The target was histone H1-like protein Hc1 from Bacteroidales.

Target sequence (residues cited without a prefix): MDRRFIAKKEFNLNRFIIYKKKNMNELIAKIKELNEAFMSDAALQIEKGNKAAGTRARKASLELEKLMKEFRKASLEASK

Starting antibody Fv (heavy chain H: and light chain L:, each numbered sequentially): VH: EVQLQESGPSLVKPSQTLSLTCSVTGDSVERGKRSWIRKFPGNKLEYMGYIDSMGSTYYHPSLKSRISITRDTSKNQYYLQLNSVTTEDTATYYCASKQNYVWGAGTTVTVSS VL: DIVLTQSPATLSVTPGDSVSLSCRASQSIIIFLHWYQQKSHESPRLLIKYASTRMSGIPSRFSGSGSGTDFTLSINSVETEDFGMYFCQQDDTEPPTFGGGTKLEIK

Backbone model:
């Protein structure tokens, strides 16, 4: 009977599952915030020709690109 | 750097229209979502609605056709209009910027005969 | 509308105590929960966004945790300037809604 060994394995698995959920939650919060800023600034460039908004939108788009790559990796890992 | 300040009457009679102004400094009024929020006596907060960068509005269903949120980009201001007020509309009114998480100091409006 | 229930309604403490404030949502809001502080005659101030991200300039004694429906704001070693009202707010689902608040008071 090896109940302590089994309990340790279940504890480690549960911690890994919790870590995966926390990572994906953090990614979607960052993505949501940046996407809202991106859409607002892009709209200002399109509708009003705002150059500063265009610069901010391009910066946000680069950050979103990085986060989308991270999300695809995290999403694939969660599917295993 | 970003500051919002509410202005308008402190006393409004029942059945009249409440009109408030939010003056924005340090940012363009067209950037992001520009909100109105009110706090009733007893500290209950209600999100009233917003106007976004595209000029689209969102209004809380309980305020339906009584509410209007507009803006004037030349003055860098946005506005709240609440029609047909009753004593239940007595509250402290705040303007707020969702993108910056910044609120004005609030203005207390009493609806009374 | 999503109902946010804050507890306790009032929390009376001595400076130096550590406290936890609870916010419970009527359905999952993932981590789209924010914590505000409002002192008398002041604008609300954002402390924590997205359940656990502390805003720039907020002292490290403030921290947030939770996801789904249960959220906590913790204050380690309360200071005299911390007394006031604390509100949680969700923006997962429109309309954004607020909790009823927790009053943190001396004594």
């Amino acid at each position: 009977m090896d109940r302590r060994f089994i309990a340790k394995k279940e504890f480690n698995l549960n911690r890994f599952i919790i870590y995966k959920k926390k990572n994906m939650n953090e990614l979607i919060a960052k993505i949501k915030e940046l996407n809202e800023a991106f859409m607002s600034d892009a709209a200002l460039q399109i509708e009003k020709g705002n150059k500063a908004a265009g610069t901010r939108a391009r910066k946000a788009s680069l950050e979103l690109e990085k986060l989308m790559k991270e999300f695809r990796k995290a999403s694939l890992e969660a599917s295993k | 750097e970003v500051q919002l300040q509410e202005s308008g009457p402190s006393l409004v009679k029942p059945s009249q229209t409440l009109s408030l102004t939010c003056s924005v400094t340090g940012d363009s009024v067209e950037r992001g979502k520009r909100s109105w929020i009110r706090k009733f006596p007893g500290n209950k907060l209600e999100y009233m609605g917003y106007i976004d960068s595209m000029g689209s509005t969102y209004y809380h269903p309980s305020l339906k056709s009584r509410i209007s949120i507009t803006r004037d980009t030349s003055k860098n201001q946005y506005y709240l209009q609440l029609n047909s007020v009753t004593t239940e509309d007595t509250a402290t009114y705040y303007c707020a910027s969702k993108q910056n998480y910044v609120w004005g100091a609030g203005t207390t409006v009493t609806v009374s005969s | 509308d999503i109902v946010l229930t804050q507890s306790p309604a009032t929390l009376s403490v001595t400076p130096g105590d550590s406290v936890s404030l609870s916010c419970r949502a009527s359905q999952s809001i993932i981590i789209f929960l924010h914590w505000y502080q409002q002192k008398s005659h002041e604008s609300p101030r954002l402390l924590i966004k997205y359940a656990s991200t502390r805003m720039s300039g907020i002292p490290s004694r403030f921290s947030g945790s939770g996801s789904g429906t249960d959220f906590t704001l913790s204050i380690n070693s309360v200071e005299t300037e911390d007394f006031g009202m604390y509100f949680c707010q969700q923006d997962d689902t429109e309309p954004p809604t607020f909790g009823g608040g927790t009053k943190l008071e001396i004594k």

All structures and binding effects described here were computed, and none was measured.

The first mutant combined H:Y58V, H:Q99L and L:D92S, and was predicted to improve binding. In CDR-H3, H:Q99 had only grazed the target's E36 and A37, whereas leucine packed against A37, a small nonpolar surface suited to a hydrophobic partner. Position H:58 made no steady contact before or after, and L:S92 gave up a faint touch on K32. The new packing was a plausible cause, though no swap was tested alone. This mutant became the incumbent.

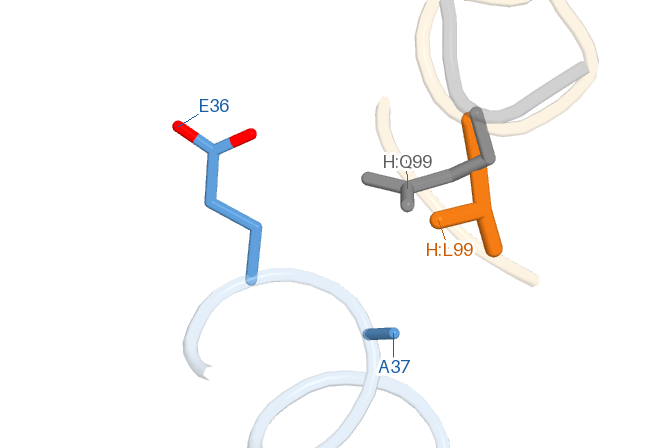
H:Q99L beside target E36 and A37, with the old side chain gray, the new one orange and target residues blue. Here and below, any dashes link polar atoms that lie close in one sampled model; the text follows the consensus of the predictions, so the two can differ.

Together, H:G32D, H:S53K and H:K98R were predicted to impair binding severely. No reliable pose emerged, so the new contacts were unknown. In the incumbent, the H:G32 backbone and H:S53 both hydrogen-bonded to S40, and H:K98 formed a salt bridge with E36. Larger, charged side chains may have crowded S40, but the loss could not be assigned to one swap.

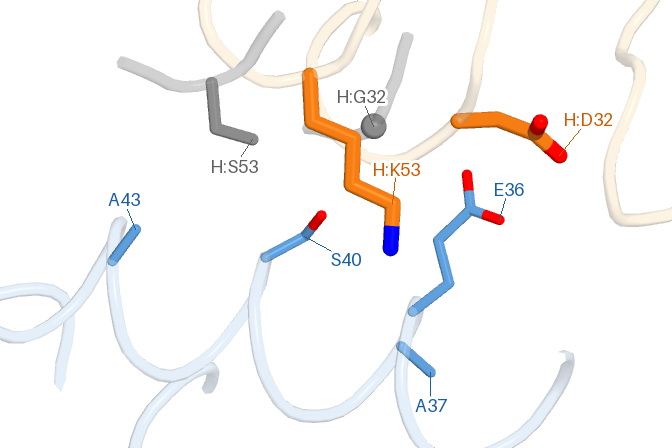
H:S53K and H:G32D with target E36, A37, S40 and A43.

H:L99K alone was predicted to impair binding. Lysine made no steady contact where leucine had packed on A37, and packing of H:R31 on R56 and of L:I31 on A29 also disappeared. This suggested that a nonpolar side chain suited the spot better than a flexible, charged one.

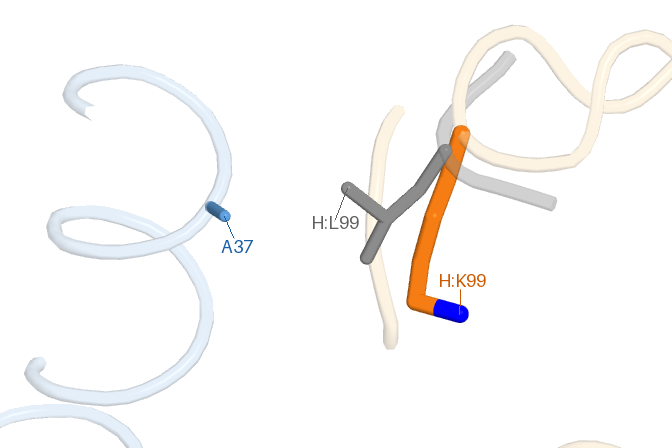
H:L99K near target A37.

A large predicted impairment of binding followed from H:R31L, H:Y101D and L:F32V, and the complex could not be modelled with confidence. H:R31 had formed a salt bridge with D41 and packed on L44 and R56, H:Y101 had hydrogen-bonded to E33, and L:F32 had covered I28 and K32. Leucine could not pair with D41, aspartate might have repelled E33, and valine had less reach than an aromatic ring. Any of these could have contributed.

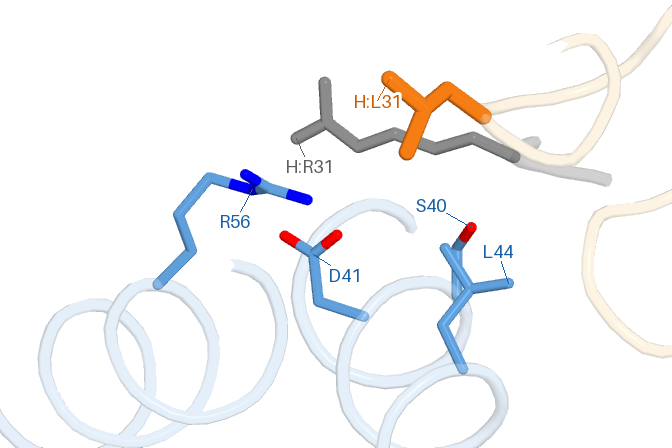
H:R31L laid onto the incumbent's pose, with target S40, D41, L44 and R56.

The mutant carrying H:K98H, L:F32M and L:K49D was predicted to impair binding sharply and gave no dependable pose. H:K98 and the framework residue L:K49 had formed salt bridges with E36 and E33, respectively. A mostly neutral histidine and a negative aspartate were probably poor partners for this acidic stretch, although the simultaneous loss of the L:F32 ring prevented a firm attribution.

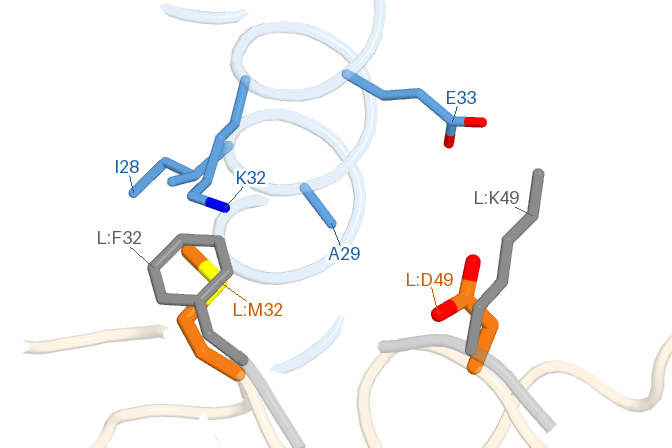
L:F32M and L:K49D with target I28, A29, K32 and E33.

H:R31L, H:K98F and L:F32Q were also predicted to impair binding greatly, with the binder's placement left uncertain. The swaps removed the positive charges that had met D41 and E36, and put a polar amide where a ring had packed on I28. Hydrophobic bulk may have been no substitute for those charge pairs.

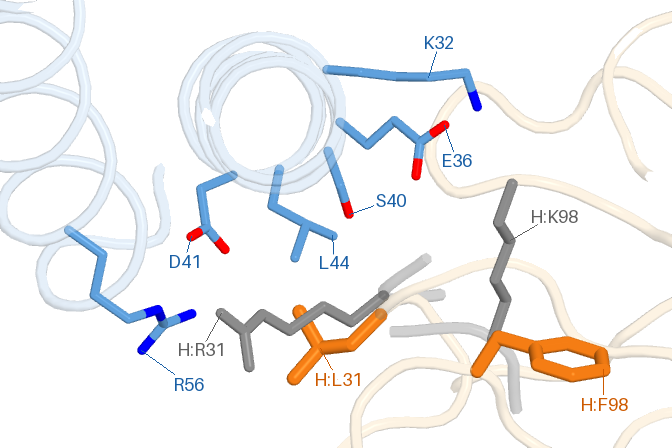
H:R31L and H:K98F laid onto the incumbent's pose, with target K32, E36, S40, D41, L44 and R56.

The conservative swap H:R31K was predicted to impair binding. Lysine in this CDR-H1 position stayed near the like-charged R56 but lost the D41 salt bridge and the packing on L44 and R56. The bridge from H:E30 to K48 went too, and new contacts from H:K33 and H:L99 to E36 did not compensate. Positive charge alone seemed insufficient, pointing to arginine's reach and flat guanidinium group.

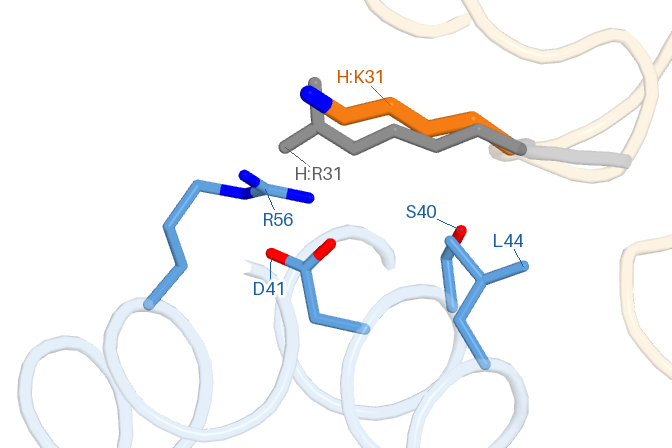
H:R31K with target S40, D41, L44 and R56.

With H:M54N, predicted binding was essentially unchanged. Methionine in CDR-H2 had brushed A43, and asparagine brushed E47 instead. Trading one marginal contact for another apparently mattered little, and the incumbent stayed.

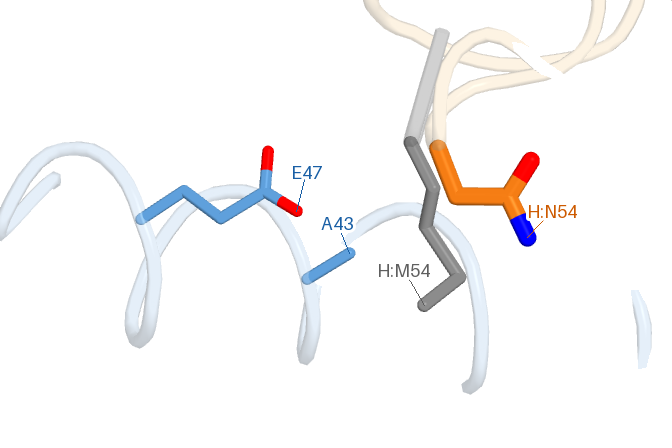
H:M54N near target A43 and E47.

Combining H:R31Q, H:G32Y and L:F32H was predicted to impair binding heavily, and no trustworthy pose was found. Glutamine lacked the charge to pair with D41, and histidine was smaller and more polar than the ring that had met I28 and K32. Tyrosine added bulk where the glycine backbone had approached S40, so crowding was another possible cause.

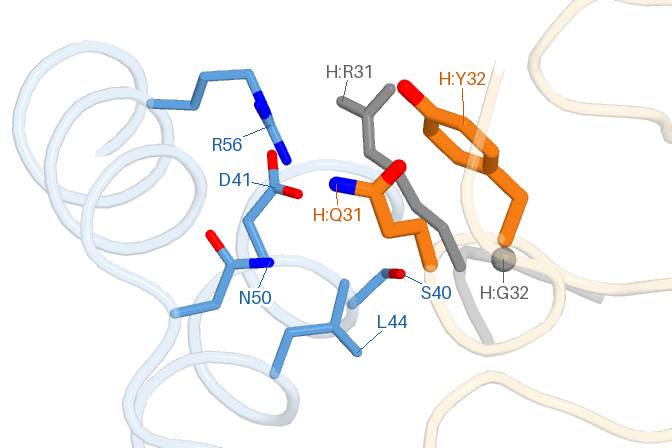
H:R31Q and H:G32Y laid onto the incumbent's pose, with target S40, D41, L44, N50 and R56.

L:F32Y left predicted binding about the same and was not kept. In CDR-L1, tyrosine packed on A29 instead of I28 and K32. Its neighbours shifted: L:I30 gained N25, L:I31 traded A29 for E26, and L:Y50 lost its packing on E33. H:K98 moved away from the like-charged K32, while H:E30 approached the like-charged E47. Gains and losses appeared to balance, so either aromatic ring could serve here.

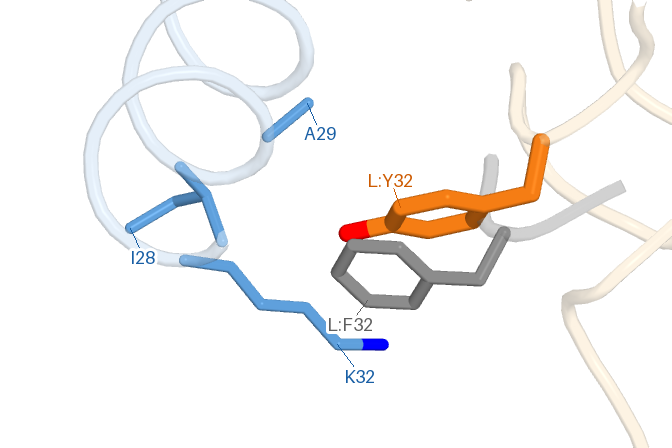
L:F32Y with target I28, A29 and K32.

L:I31V was predicted to improve binding greatly. Valine, one methylene smaller, kept the packing on N25 and gave up A29, while L:K49 added packing to its salt bridge with E33. The shorter side chain may have let the light chain settle better against the helix, but these modest contact changes did not explain so large a gain. This mutant became the incumbent.

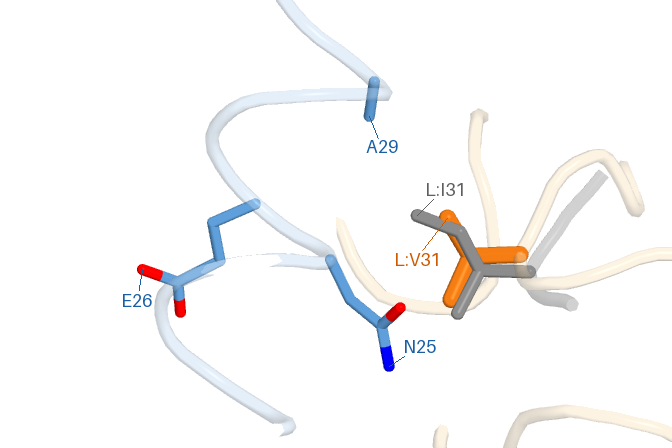
L:I31V with target N25, E26 and A29.

H:R34L, H:L99R and L:P96Y together were predicted to impair binding substantially. H:R99 kept the packing on A37 and gained a salt bridge with D41, but also came close to the positive R56. Neither H:34 nor L:96 made steady target contact before or after. Repulsion from R56, competition with H:R31 for D41, or an indirect effect on loop shape could have been responsible. An added salt bridge did not ensure a better prediction.

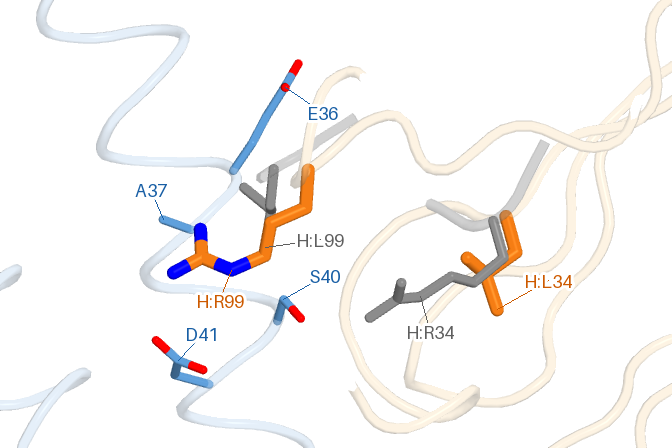
H:L99R and H:R34L with target E36, A37, S40 and D41.

For H:K33S, H:S53Q and L:Y50I, binding was predicted to be badly impaired, and the pose was unresolved. H:K33 had only skimmed E36, but H:S53 had packed on S40, and L:Y50 in CDR-L2 had lain against A29 and E33. Glutamine may have been too long for the space by S40, or isoleucine a poor replacement for the broad ring.

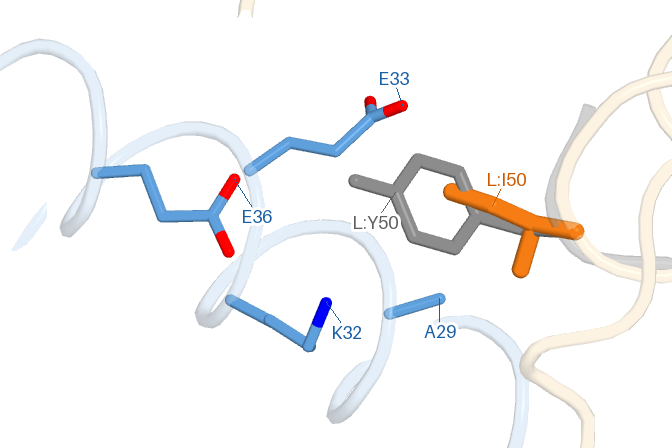
L:Y50I with target A29, K32, E33 and E36.

The swaps H:S53T, L:I30E and L:F32M were predicted to impair binding by a wide margin. H:T53 hydrogen-bonded to S40 and packed on L44, L:E30 packed on N25, and L:V31 gained E26. However, L:M32 only grazed A29 and K32, leaving the ring's packing unreplaced. L:D91 lost its salt bridge with K32, and L:K49 its packing on E33. These losses suggested that the trouble lay in the light chain.

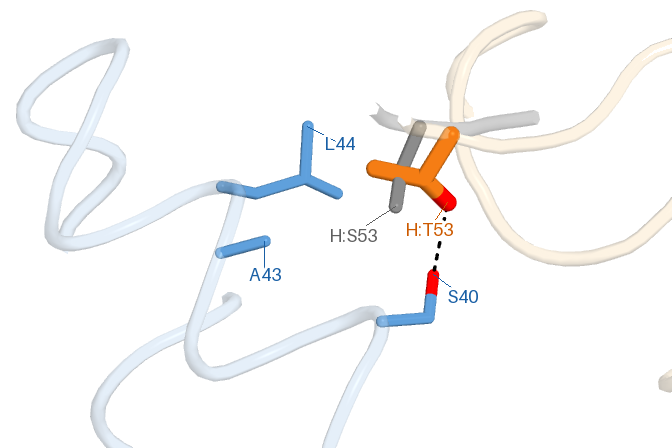
H:S53T with target S40, A43 and L44.

H:M54L made no appreciable difference to predicted binding. Leucine packed on A43, which methionine had scarcely reached, yet the closer contact brought no evident benefit. As with asparagine, the position looked tolerant, and the incumbent was retained.

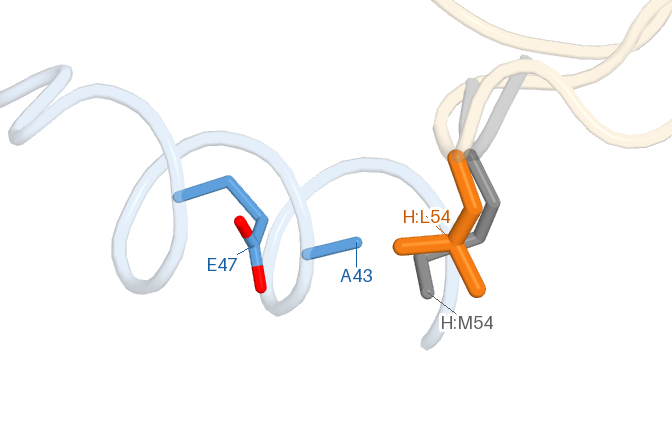
H:M54L near target A43 and E47.

H:S53T, this time with L:E94D and L:P96Y, was predicted to improve binding. Threonine kept serine's packing on S40, hydrogen-bonded to it and also packed on L44, as suited a side chain with both a hydroxyl and a methyl group. H:M54 gained packing on E47. The CDR-L3 positions L:94 and L:96 made no steady target contact before or after. Threonine was the likeliest contributor, although it was never isolated. All three swaps passed into the new incumbent.

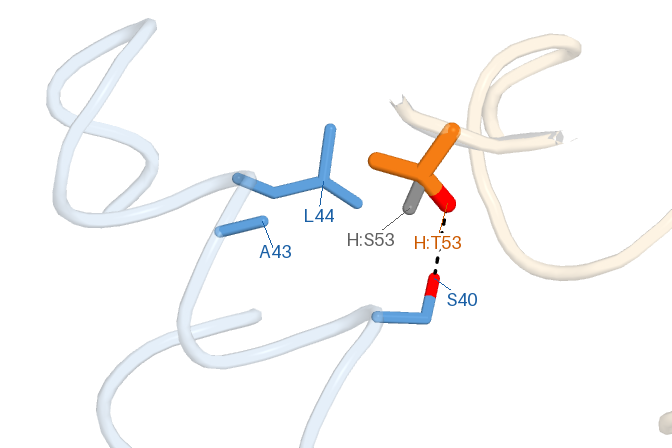
H:S53T beside target S40, A43 and L44.

H:R31S was predicted to impair binding. Serine made only glancing contact with S40 and L44, losing the D41 salt bridge and the packing on L44 and R56, and H:E30 also lost its packing on L44. As with lysine, the result suggested that arginine's contacts outweighed the cost of sitting near R56.

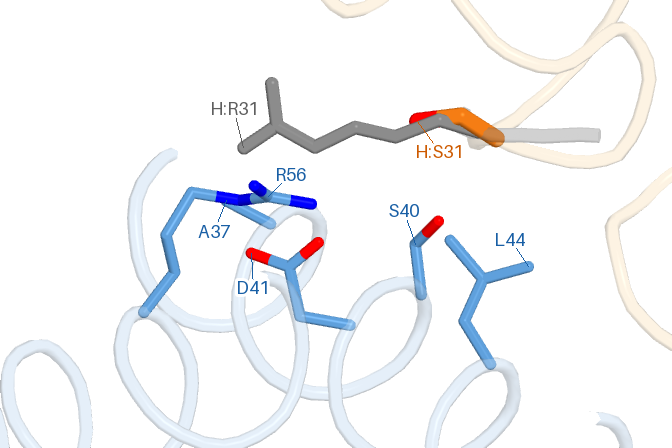
H:R31S with target A37, S40, D41, L44 and R56.

The best design overall carried H:S53T, H:Y58V, H:Q99L, L:I31V, L:D92S, L:E94D and L:P96Y. It was predicted to bind far better than the start, with a confidently modelled interface.

Final sequence: VH: EVQLQESGPSLVKPSQTLSLTCSVTGDSVERGKRSWIRKFPGNKLEYMGYIDTMGSTVYHPSLKSRISITRDTSKNQYYLQLNSVTTEDTATYYCASKLNYVWGAGTTVTVSS VL: DIVLTQSPATLSVTPGDSVSLSCRASQSIIVFLHWYQQKSHESPRLLIKYASTRMSGIPSRFSGSGSGTDFTLSINSVETEDFGMYFCQQDSTDPYTFGGGTKLEIK

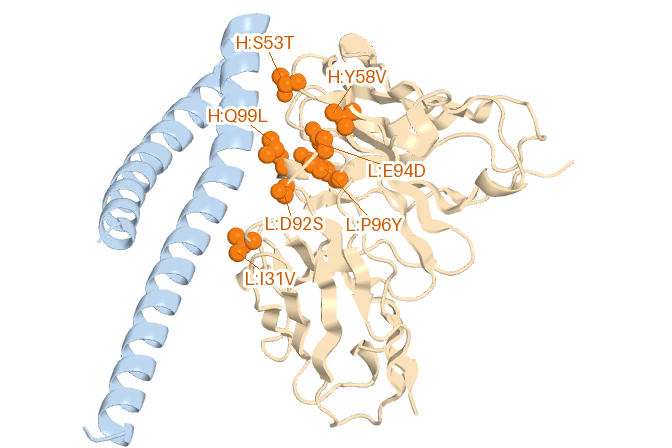
The whole final complex, with the target pale blue, the binder pale orange and side chains that differ from the start as orange spheres.

Against this helical site, the predictions favored charge pairing combined with compact packing. The clearest preferences, from single swaps, were arginine at H:31 for D41 and L44, leucine over lysine at H:99 against A37, and valine over isoleucine at L:31 beside N25. Position L:32 accepted phenylalanine or tyrosine, while H:54 tolerated both polar and nonpolar residues.

Less direct evidence favored glycine at H:32 and a small hydroxyl side chain, probably threonine, at H:53, both meeting S40. It also supported keeping lysines at H:98 and L:49 for E36 and E33, and tyrosines at L:50 and H:101 around E33. H:E30 and L:D91 paired with K48 and K32 but were never varied.

The predictions argued against replacing H:R31 or putting a positive charge at H:99. They also disfavored bulk beside S40, acids facing E33 and the loss of the large aromatic ring at L:32, though those changes were seen only in combination with other swaps.